Scientist: The surface this binder covers is a patch of largely hydrophobic strands, edged by loops, on the molybdopterin synthase sulfur carrier subunit of jawed vertebrates. The binder is a helical miniprotein of 63 residues.

The target sequence is: HFPRCPGSRDRRDVSVLYFARSAELAGLRCETLSVPREITSLQLWEEIVKVHPRLAVIRDQVVFAVRQEYVLLGDQVLVLQPGDEVAIIPPISGG

The starting binder is: PSKSKLSEEQYNAIEYLIRIIRRQPEVYNELKPYFISLLAPDPEYAKEVMKELEDILKEAAAQ

The two are predicted to dock like this:
Amino acid sequence: HFPRCPGSRDRRDVSVLYFARSAELAGLRCETLSVPREITSLQLWEEIVKVHPRLAVIRDQVVFAVRQEYVLLGDQVLVLQPGDEVAIIPPISGG
Amino acid sequence: PSKSKLSEEQYNAIEYLIRIIRRQPEVYNELKPYFISLLAPDPEYAKEVMKELEDILKEAAAQ
């Protein structure tokens, strides 16, 4: 049994963008994360929350986007390409 | 020069949402509350954004 090599064929580096309140909760505006190449949208969100636990408070209200397309958090399976962009756009907030 | 009503990151979020609508006009109803909420502090910019979104939706309906 050979060990798998992380970051080879079953993982991808994706760019995660955090906007406004999401950036405040994460503490930064952009980073690169290594995630499984094939992953559900909810699992991808959970990978991001492991790095930034404060984001959990907005889960039900964020716009979650991959490659500039709106993605519902759930069982939708994503196949990620190197350098794909994931955006965490903040919930509806009062002015 | 006029004062910014939103942070740079909030303006960037709005621009990103517009890009999503360009690719997926059909999700506008899901995203409309985000535009309304984010744009509330800057009604002049809100008018510009809503016009741009209206143009995008009109073009999509013509296809």

Colleague: The binder's first helix lies across the strands, and its second reaches the flanking loops. All the structures and binding outcomes we discuss are computed, and none is measured.

Scientist: What does Y16H+L17M+I20L do? In helix 1, Tyr16 lies against target Leu17, Phe19, Gln68, Ala87 and Ile89 and hydrogen-bonds to Glu85. Binder Leu17 touches target Val63 and Ile89, and Ile20 touches target Ala65, Gln68 and Tyr70.

Colleague: It ranks far worse than the start, with no reliable placement on the target. Reshaping these side chains probably spoils their fit to the strands, but no single substitution can be blamed.

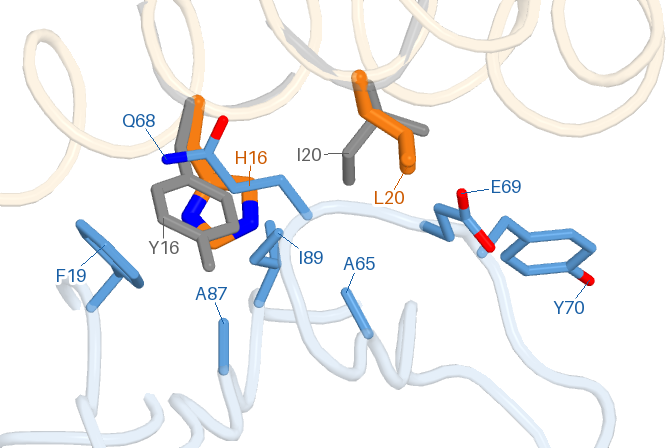
Y16H and I20L are overlaid on the earlier pose near target Phe19, Tyr70 and Ile89, with old side chains gray, new ones orange and target residues blue. The close-ups each come from a single predicted structure, whose polar contacts are dashed; only those that persist from model to model count as bonds in the text.

Scientist: And E9N+I14V+Y16R, also in helix 1? Besides Tyr16, it replaces Glu9, which touches target Ala20 and forms a salt bridge with Arg29, and Ile14, which has no steady target contact.

Colleague: This is predicted to diminish binding greatly, and no dependable complex emerges. Losing the aromatic ring is a plausible cause, though this mutant cannot separate the effects.

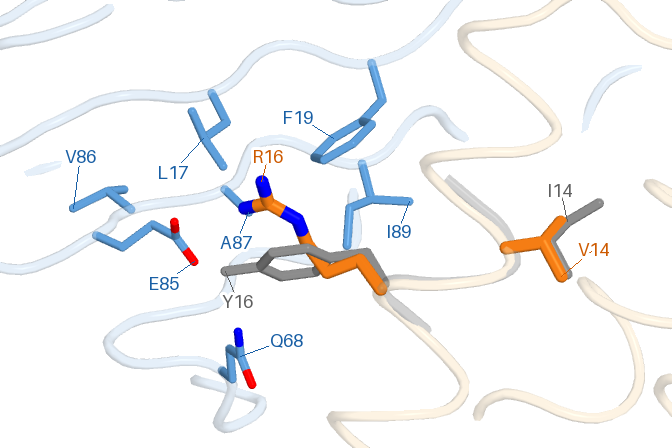
Y16R and I14V are overlaid on the earlier pose near target Phe19, Glu85 and Ile89.

Scientist: What about R23E+E30Q+L31K? Arg23 in helix 1 touches target Gln68. In helix 2, Glu30 and Leu31 meet target Tyr70, and Leu31 also reaches target Val63.

Colleague: The mutant ranks much worse, and its position is uncertain. I suspect the cost of burying a charged lysine where leucine covers hydrophobic surface, but the other substitutions may contribute.

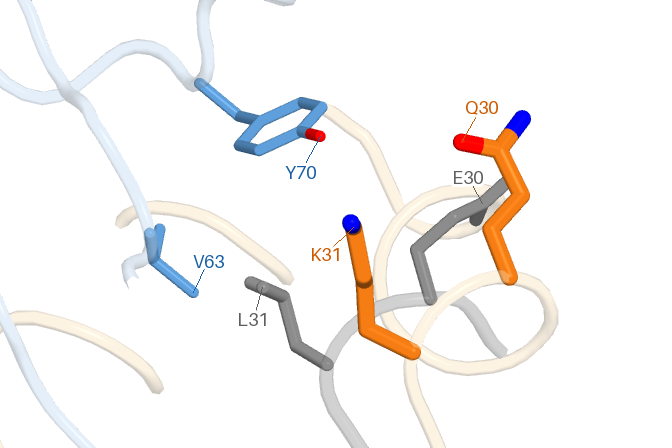
L31K and E30Q are shown with target Val63 and Tyr70.

Scientist: What if E9N comes alone, giving up the salt bridge to target Arg29?

Colleague: It is predicted to boost binding and becomes the current lead. Asn9 hydrogen-bonds to the backbone of target Tyr18 and Ala20 and rests against Phe19. A short amide can both donate and accept hydrogen bonds, which probably suits this exposed backbone better than glutamate does.

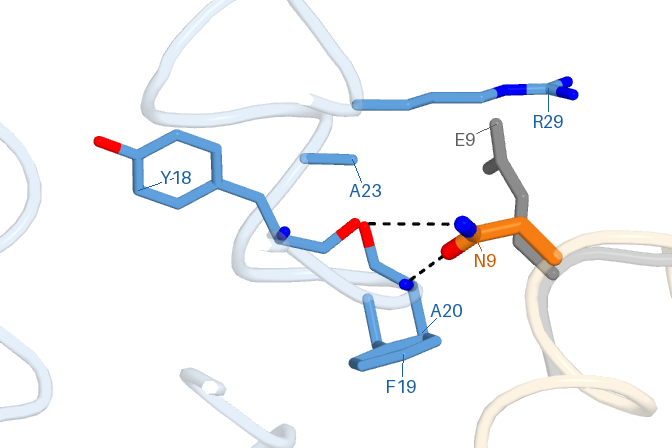
E9N is shown with target Tyr18, Phe19, Ala20 and Arg29.

Scientist: On that background, how does E30N fare? The glutamate lies against target Tyr70.

Colleague: It ranks better, so the current lead now carries E9N+E30N. Asn30 touches the same tyrosine, and the contacts don't explain the gain.

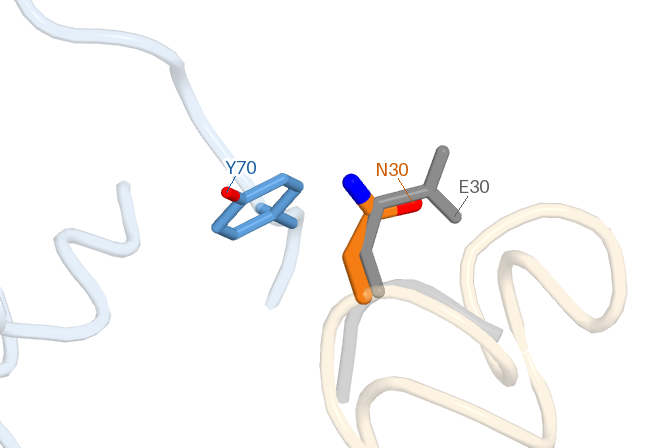
E30N is shown beside target Tyr70.

Scientist: And P33A? In the current lead, Pro33 of helix 2 makes no lasting contact with the target.

Colleague: Predicted binding diminishes sharply. Ala33 makes no lasting contact either, but the interface shifts elsewhere. For example, binder Leu17 leaves target Val63 and Arg23 loses a salt bridge to target Glu69, while Tyr34 gains target Ile89. The proline may help set the shape of helix 2.

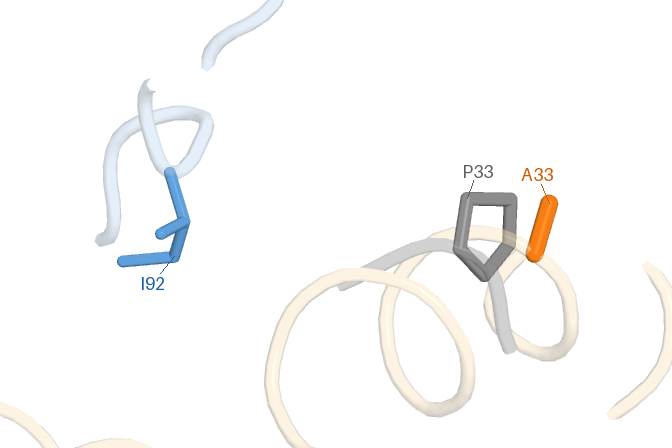
P33A is shown with target Ile92.

Scientist: Next door is Y34E. Tyr34 hydrogen-bonds to the backbone of target Gln61 and nestles against Val62, Val63, Pro90 and Pro91.

Colleague: That ranks worse. Glu34 only grazes the target from Ile89 to Ile92, and binder Leu17 loses target Val63. A carboxylate is probably a poor replacement for a broad ring among valines and prolines.

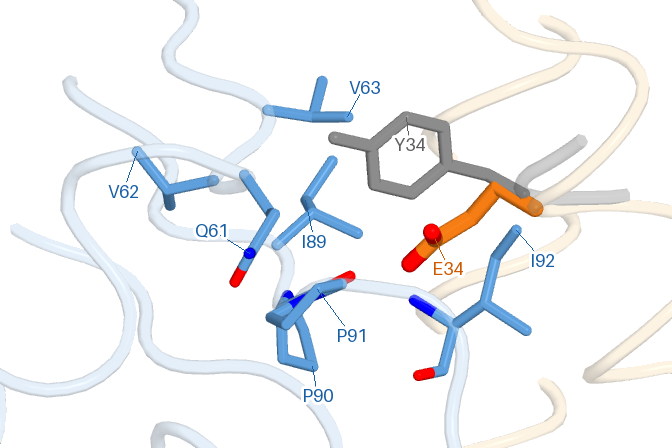
Y34E is shown with target Gln61, Val63, Pro90 and Pro91.

Scientist: What happens with A13D+L17Y+L31W? Ala13 in helix 1 faces target Phe19, while the two binder leucines share target Val63 and reach Ile89 and Tyr70, respectively.

Colleague: It ranks far below the current lead and has no trustworthy docked arrangement. A charge against the phenylalanine, crowding by the larger rings, or both could be responsible.

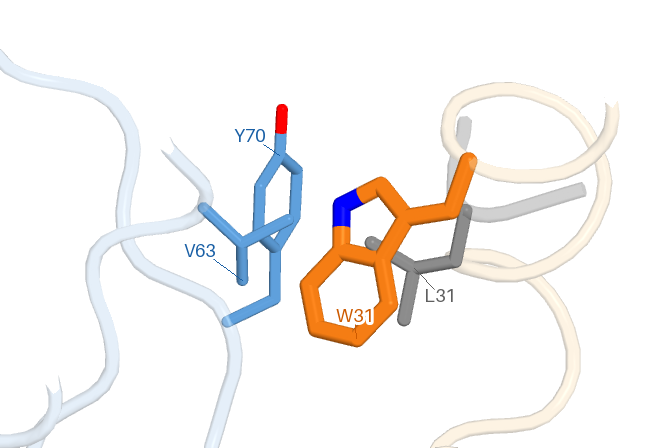
L31W is overlaid on the earlier pose beside target Val63 and Tyr70.

Scientist: How about R23A? The arginine touches target Gln68 and pairs with Glu69.

Colleague: The substitution is predicted to diminish binding. Ala23 scarcely reaches target Gln68 and offers no polar group, so some polar contact with this loop seems useful.

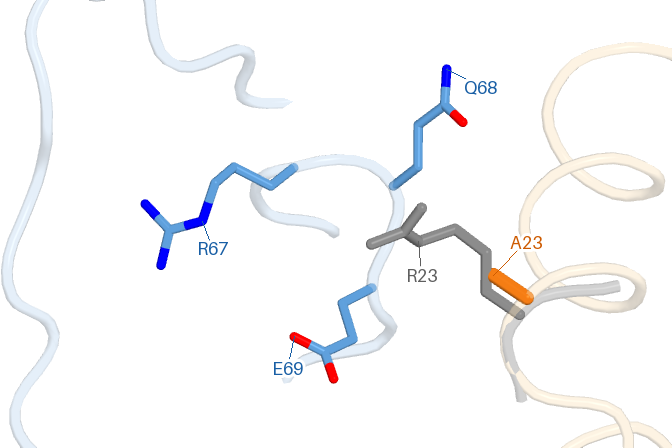
R23A is shown with target Arg67, Gln68 and Glu69.

Scientist: And Q10W? Gln10, in helix 1, rests against target Ala20.

Colleague: This mutant ranks far worse. Trp10 contacts target Ile92 instead. The bulky indole may not fit where glutamine sits, though that exchange hardly explains so large a drop.

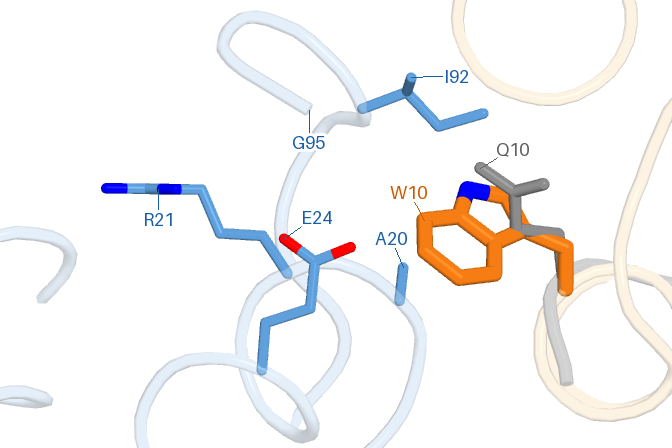
Q10W is shown with target Ala20, Arg21 and Ile92.

Scientist: Take V27I+P33M+Y34F. Val27, in the binder's loop, touches target Tyr70, Pro33 has no steady partner, and Tyr34 bonds to target Gln61 amid the valines and prolines.

Colleague: It ranks worse. Ile27 and Phe34 keep the old packing partners, and Met33 still has none. The hydrogen bond goes with the hydroxyl, and binder Arg23 loses its salt bridge. Those losses or the missing proline could matter, but their shares are unclear.

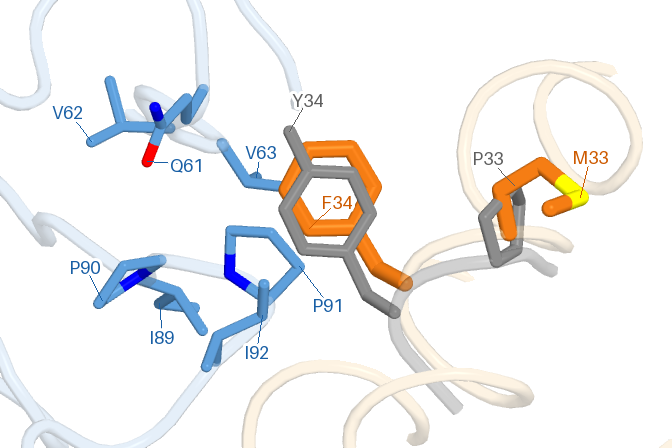
Y34F and P33M are shown with target Gln61, Val63, Pro91 and Ile92.

Scientist: What does I20S do? In the current lead, Ile20 sits against target Gln68 and Tyr70.

Colleague: It is predicted to diminish binding severely, leaving no credible bound position. Serine is small and polar, so it probably leaves a gap in the middle of the interface.

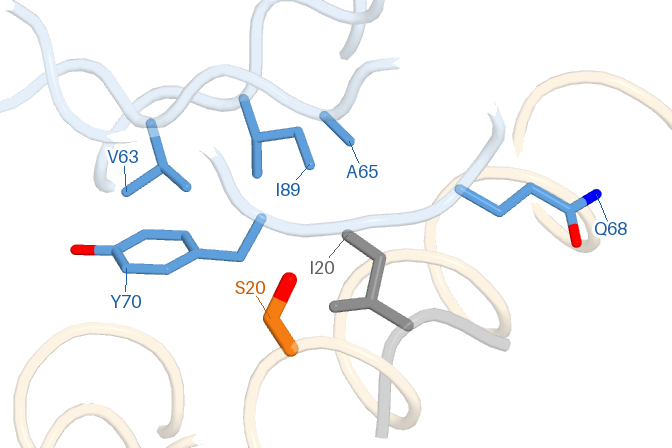
I20S is shown with target Ala65, Gln68 and Tyr70.

Scientist: And its neighbour, R19Y? Binder Arg19 leans on target Gln68.

Colleague: That one ranks worse. Tyr19 leans on the same glutamine, so the contacts offer no clear reason.

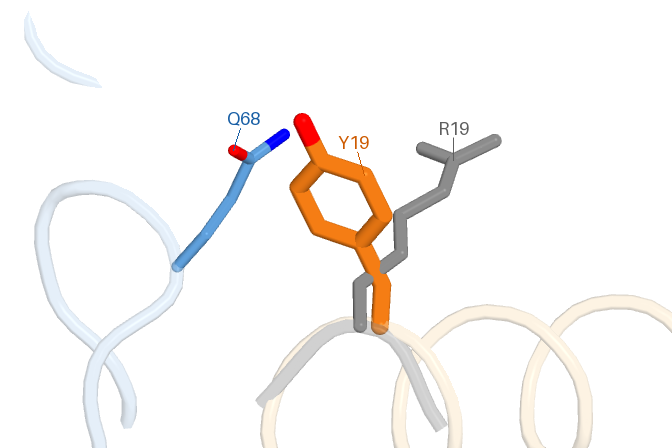
R19Y is shown beside target Gln68.

Scientist: What about R23N, again replacing the arginine that meets target Gln68 and Glu69?

Colleague: Predicted binding is essentially unchanged, and the current lead keeps arginine. Asn23 lacks the salt bridge but hydrogen-bonds to the backbone of target Gln68, while binder Gln10 picks up target Gly94. Set beside the alanine mutant, this suggests that one polar contact can stand in for another here.

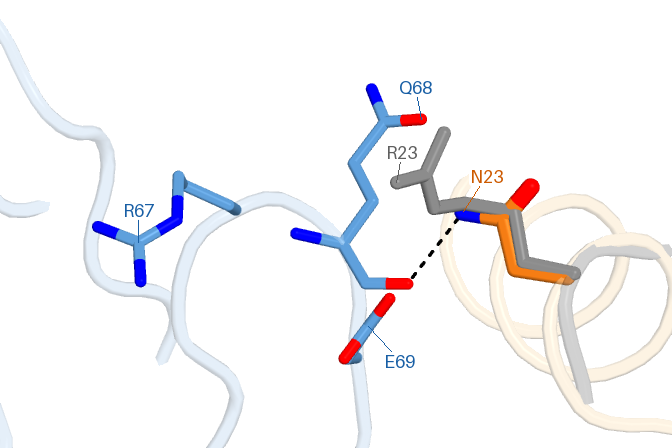
R23N is shown with target Arg67, Gln68 and Glu69.

Scientist: How does Y16I fare? The tyrosine spans the target strands around Phe19 and bonds to Glu85.

Colleague: It ranks worse. Ile16 keeps target Phe19, Ala87 and Ile89 but loses target Leu17, Gln68 and Glu85. Binder Gln10 and Asn12 also let go of target Ala20 and Phe19, respectively. Isoleucine seems to preserve some hydrophobic packing while lacking tyrosine's reach and hydroxyl.

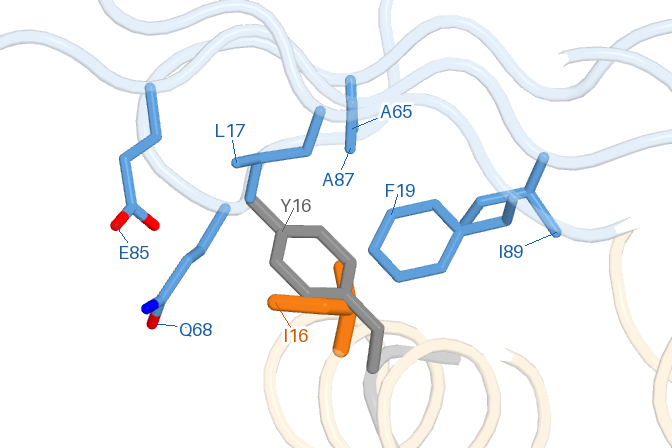
Y16I is shown with target Phe19, Glu85, Ala87 and Ile89.

Scientist: And Y16R alone, replacing the same ring between target Phe19 and Glu85?

Colleague: Binding is predicted to diminish greatly, with no well-defined complex. Arginine could in principle pair with the glutamate, but the mostly nonpolar surroundings probably disfavor its charge. This substitution could be enough to explain the earlier result for E9N+I14V+Y16R.

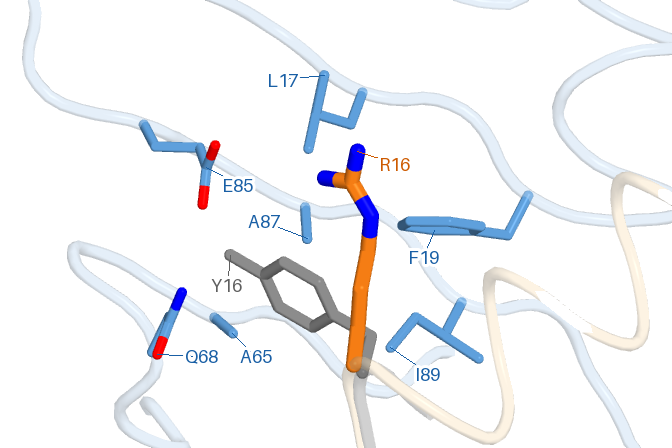
Y16R is overlaid on the earlier pose near target Phe19, Glu85 and Ile89.

Scientist: What of L38Y+P41K+K58A? Leu38 in helix 2 just brushes target Ala20 and Ile89. Neither Pro41, in the same helix, nor Lys58, in helix 3, has a steady target contact.

Colleague: It ranks far better, and all three substitutions join the current lead. Tyr38 fits against target Ala20, Ile89, Pro91 and Ile92 and hydrogen-bonds to the backbone of Pro90. Lys41 only skims target Ile92 and Gly95, and Ala58 stays out of the interface. Binder Ser37 gains a hydrogen bond to the backbone of target Ile92, Gln10 touches that residue too, and Ile20 reaches target Ala65. Tyrosine filling an underused space is the likeliest explanation, but no mutant isolates it.

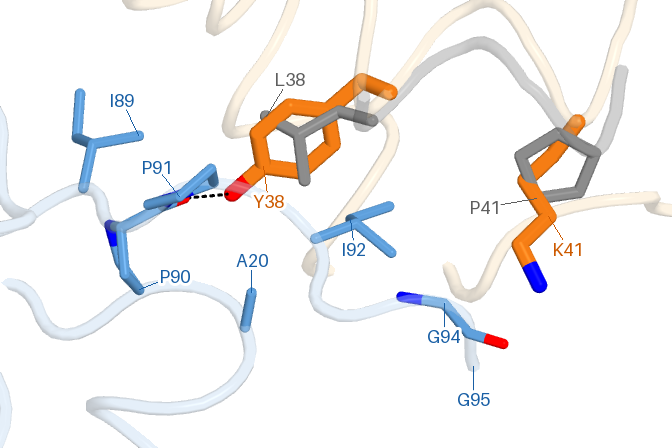
L38Y and P41K are shown with target Ala20, Ile89, Pro90 and Ile92.

Scientist: And Y28F? Tyr28, in helix 2, has no regular partner on the target.

Colleague: The ranking is about level, so the current lead retains tyrosine. Phe28 also stays off the target, although binder Arg23 gains a hydrogen bond to the backbone of target Arg67. The hydroxyl appears to matter little here.

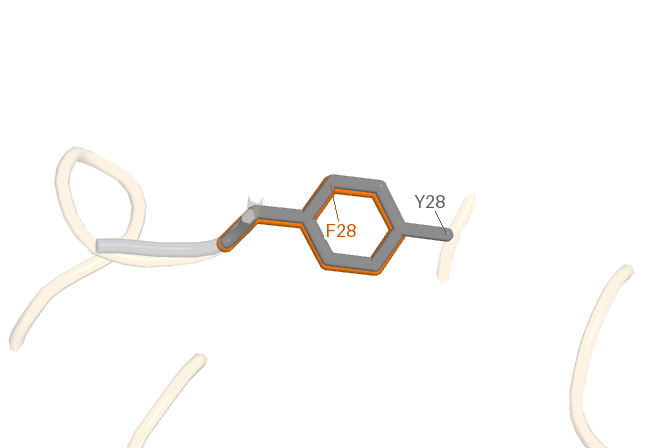
Y28F is shown with no target residue close enough to draw.

Scientist: What does A13T do, where the alanine meets target Phe19?

Colleague: It ranks much worse. Thr13 still touches that ring, but binder Asn9 loses its hydrogen bond to target Tyr18 and its contacts with Phe19 and Arg29. The branched side chain may crowd a tight spot and displace the asparagine one turn away.

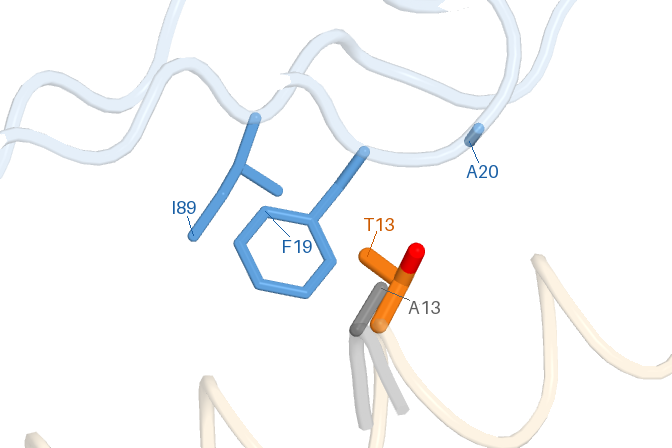
A13T is shown with target Phe19, Ala20 and Ile89.

Scientist: Which design comes out best overall?

Colleague: The one carrying E9N+E30N+L38Y+P41K+K58A, which ranks far better than the start and has a confidently predicted interface.

Its sequence is: PSKSKLSENQYNAIEYLIRIIRRQPEVYNNLKPYFISYLAKDPEYAKEVMKELEDILAEAAAQ

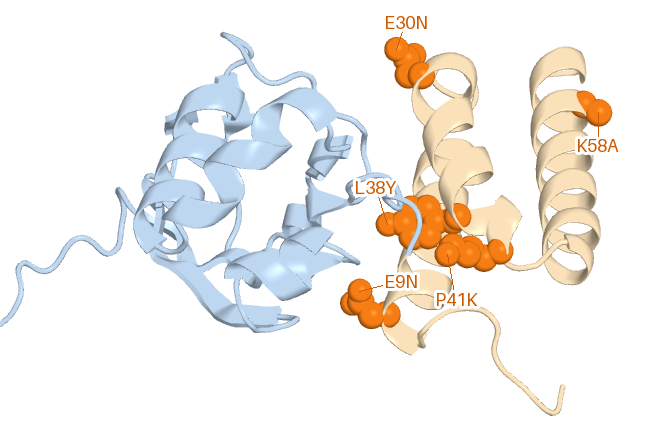
The final complex shows the target in pale blue and the binder in pale orange, with side chains that differ from the start as orange spheres.

Scientist: So what does this target want from a binder?

Colleague: The predictions favor a closely fitted hydrophobic centre. Binder Tyr16 covers the strands and bonds to target Glu85, a small Ala13 sits against target Phe19, and Ile20 supplies nonpolar bulk beside target Tyr70. Binder Leu17 and Leu31 cover target Val63, although they change only in combined mutants. In helix 2, the favored design has tyrosines at 34 and 38, each pairing ring packing near the target's prolines with a hydrogen bond to its backbone.

At the rim, the predictions favor asparagine at binder positions 9 and 30, arginine or asparagine at 23, and keeping Gln10 and Arg19. Pro33 is worth retaining despite its lack of steady contact. They argue against arginine at 16 or glutamate at 34, smaller side chains at 16 or 20, and added bulk at 10 or 13.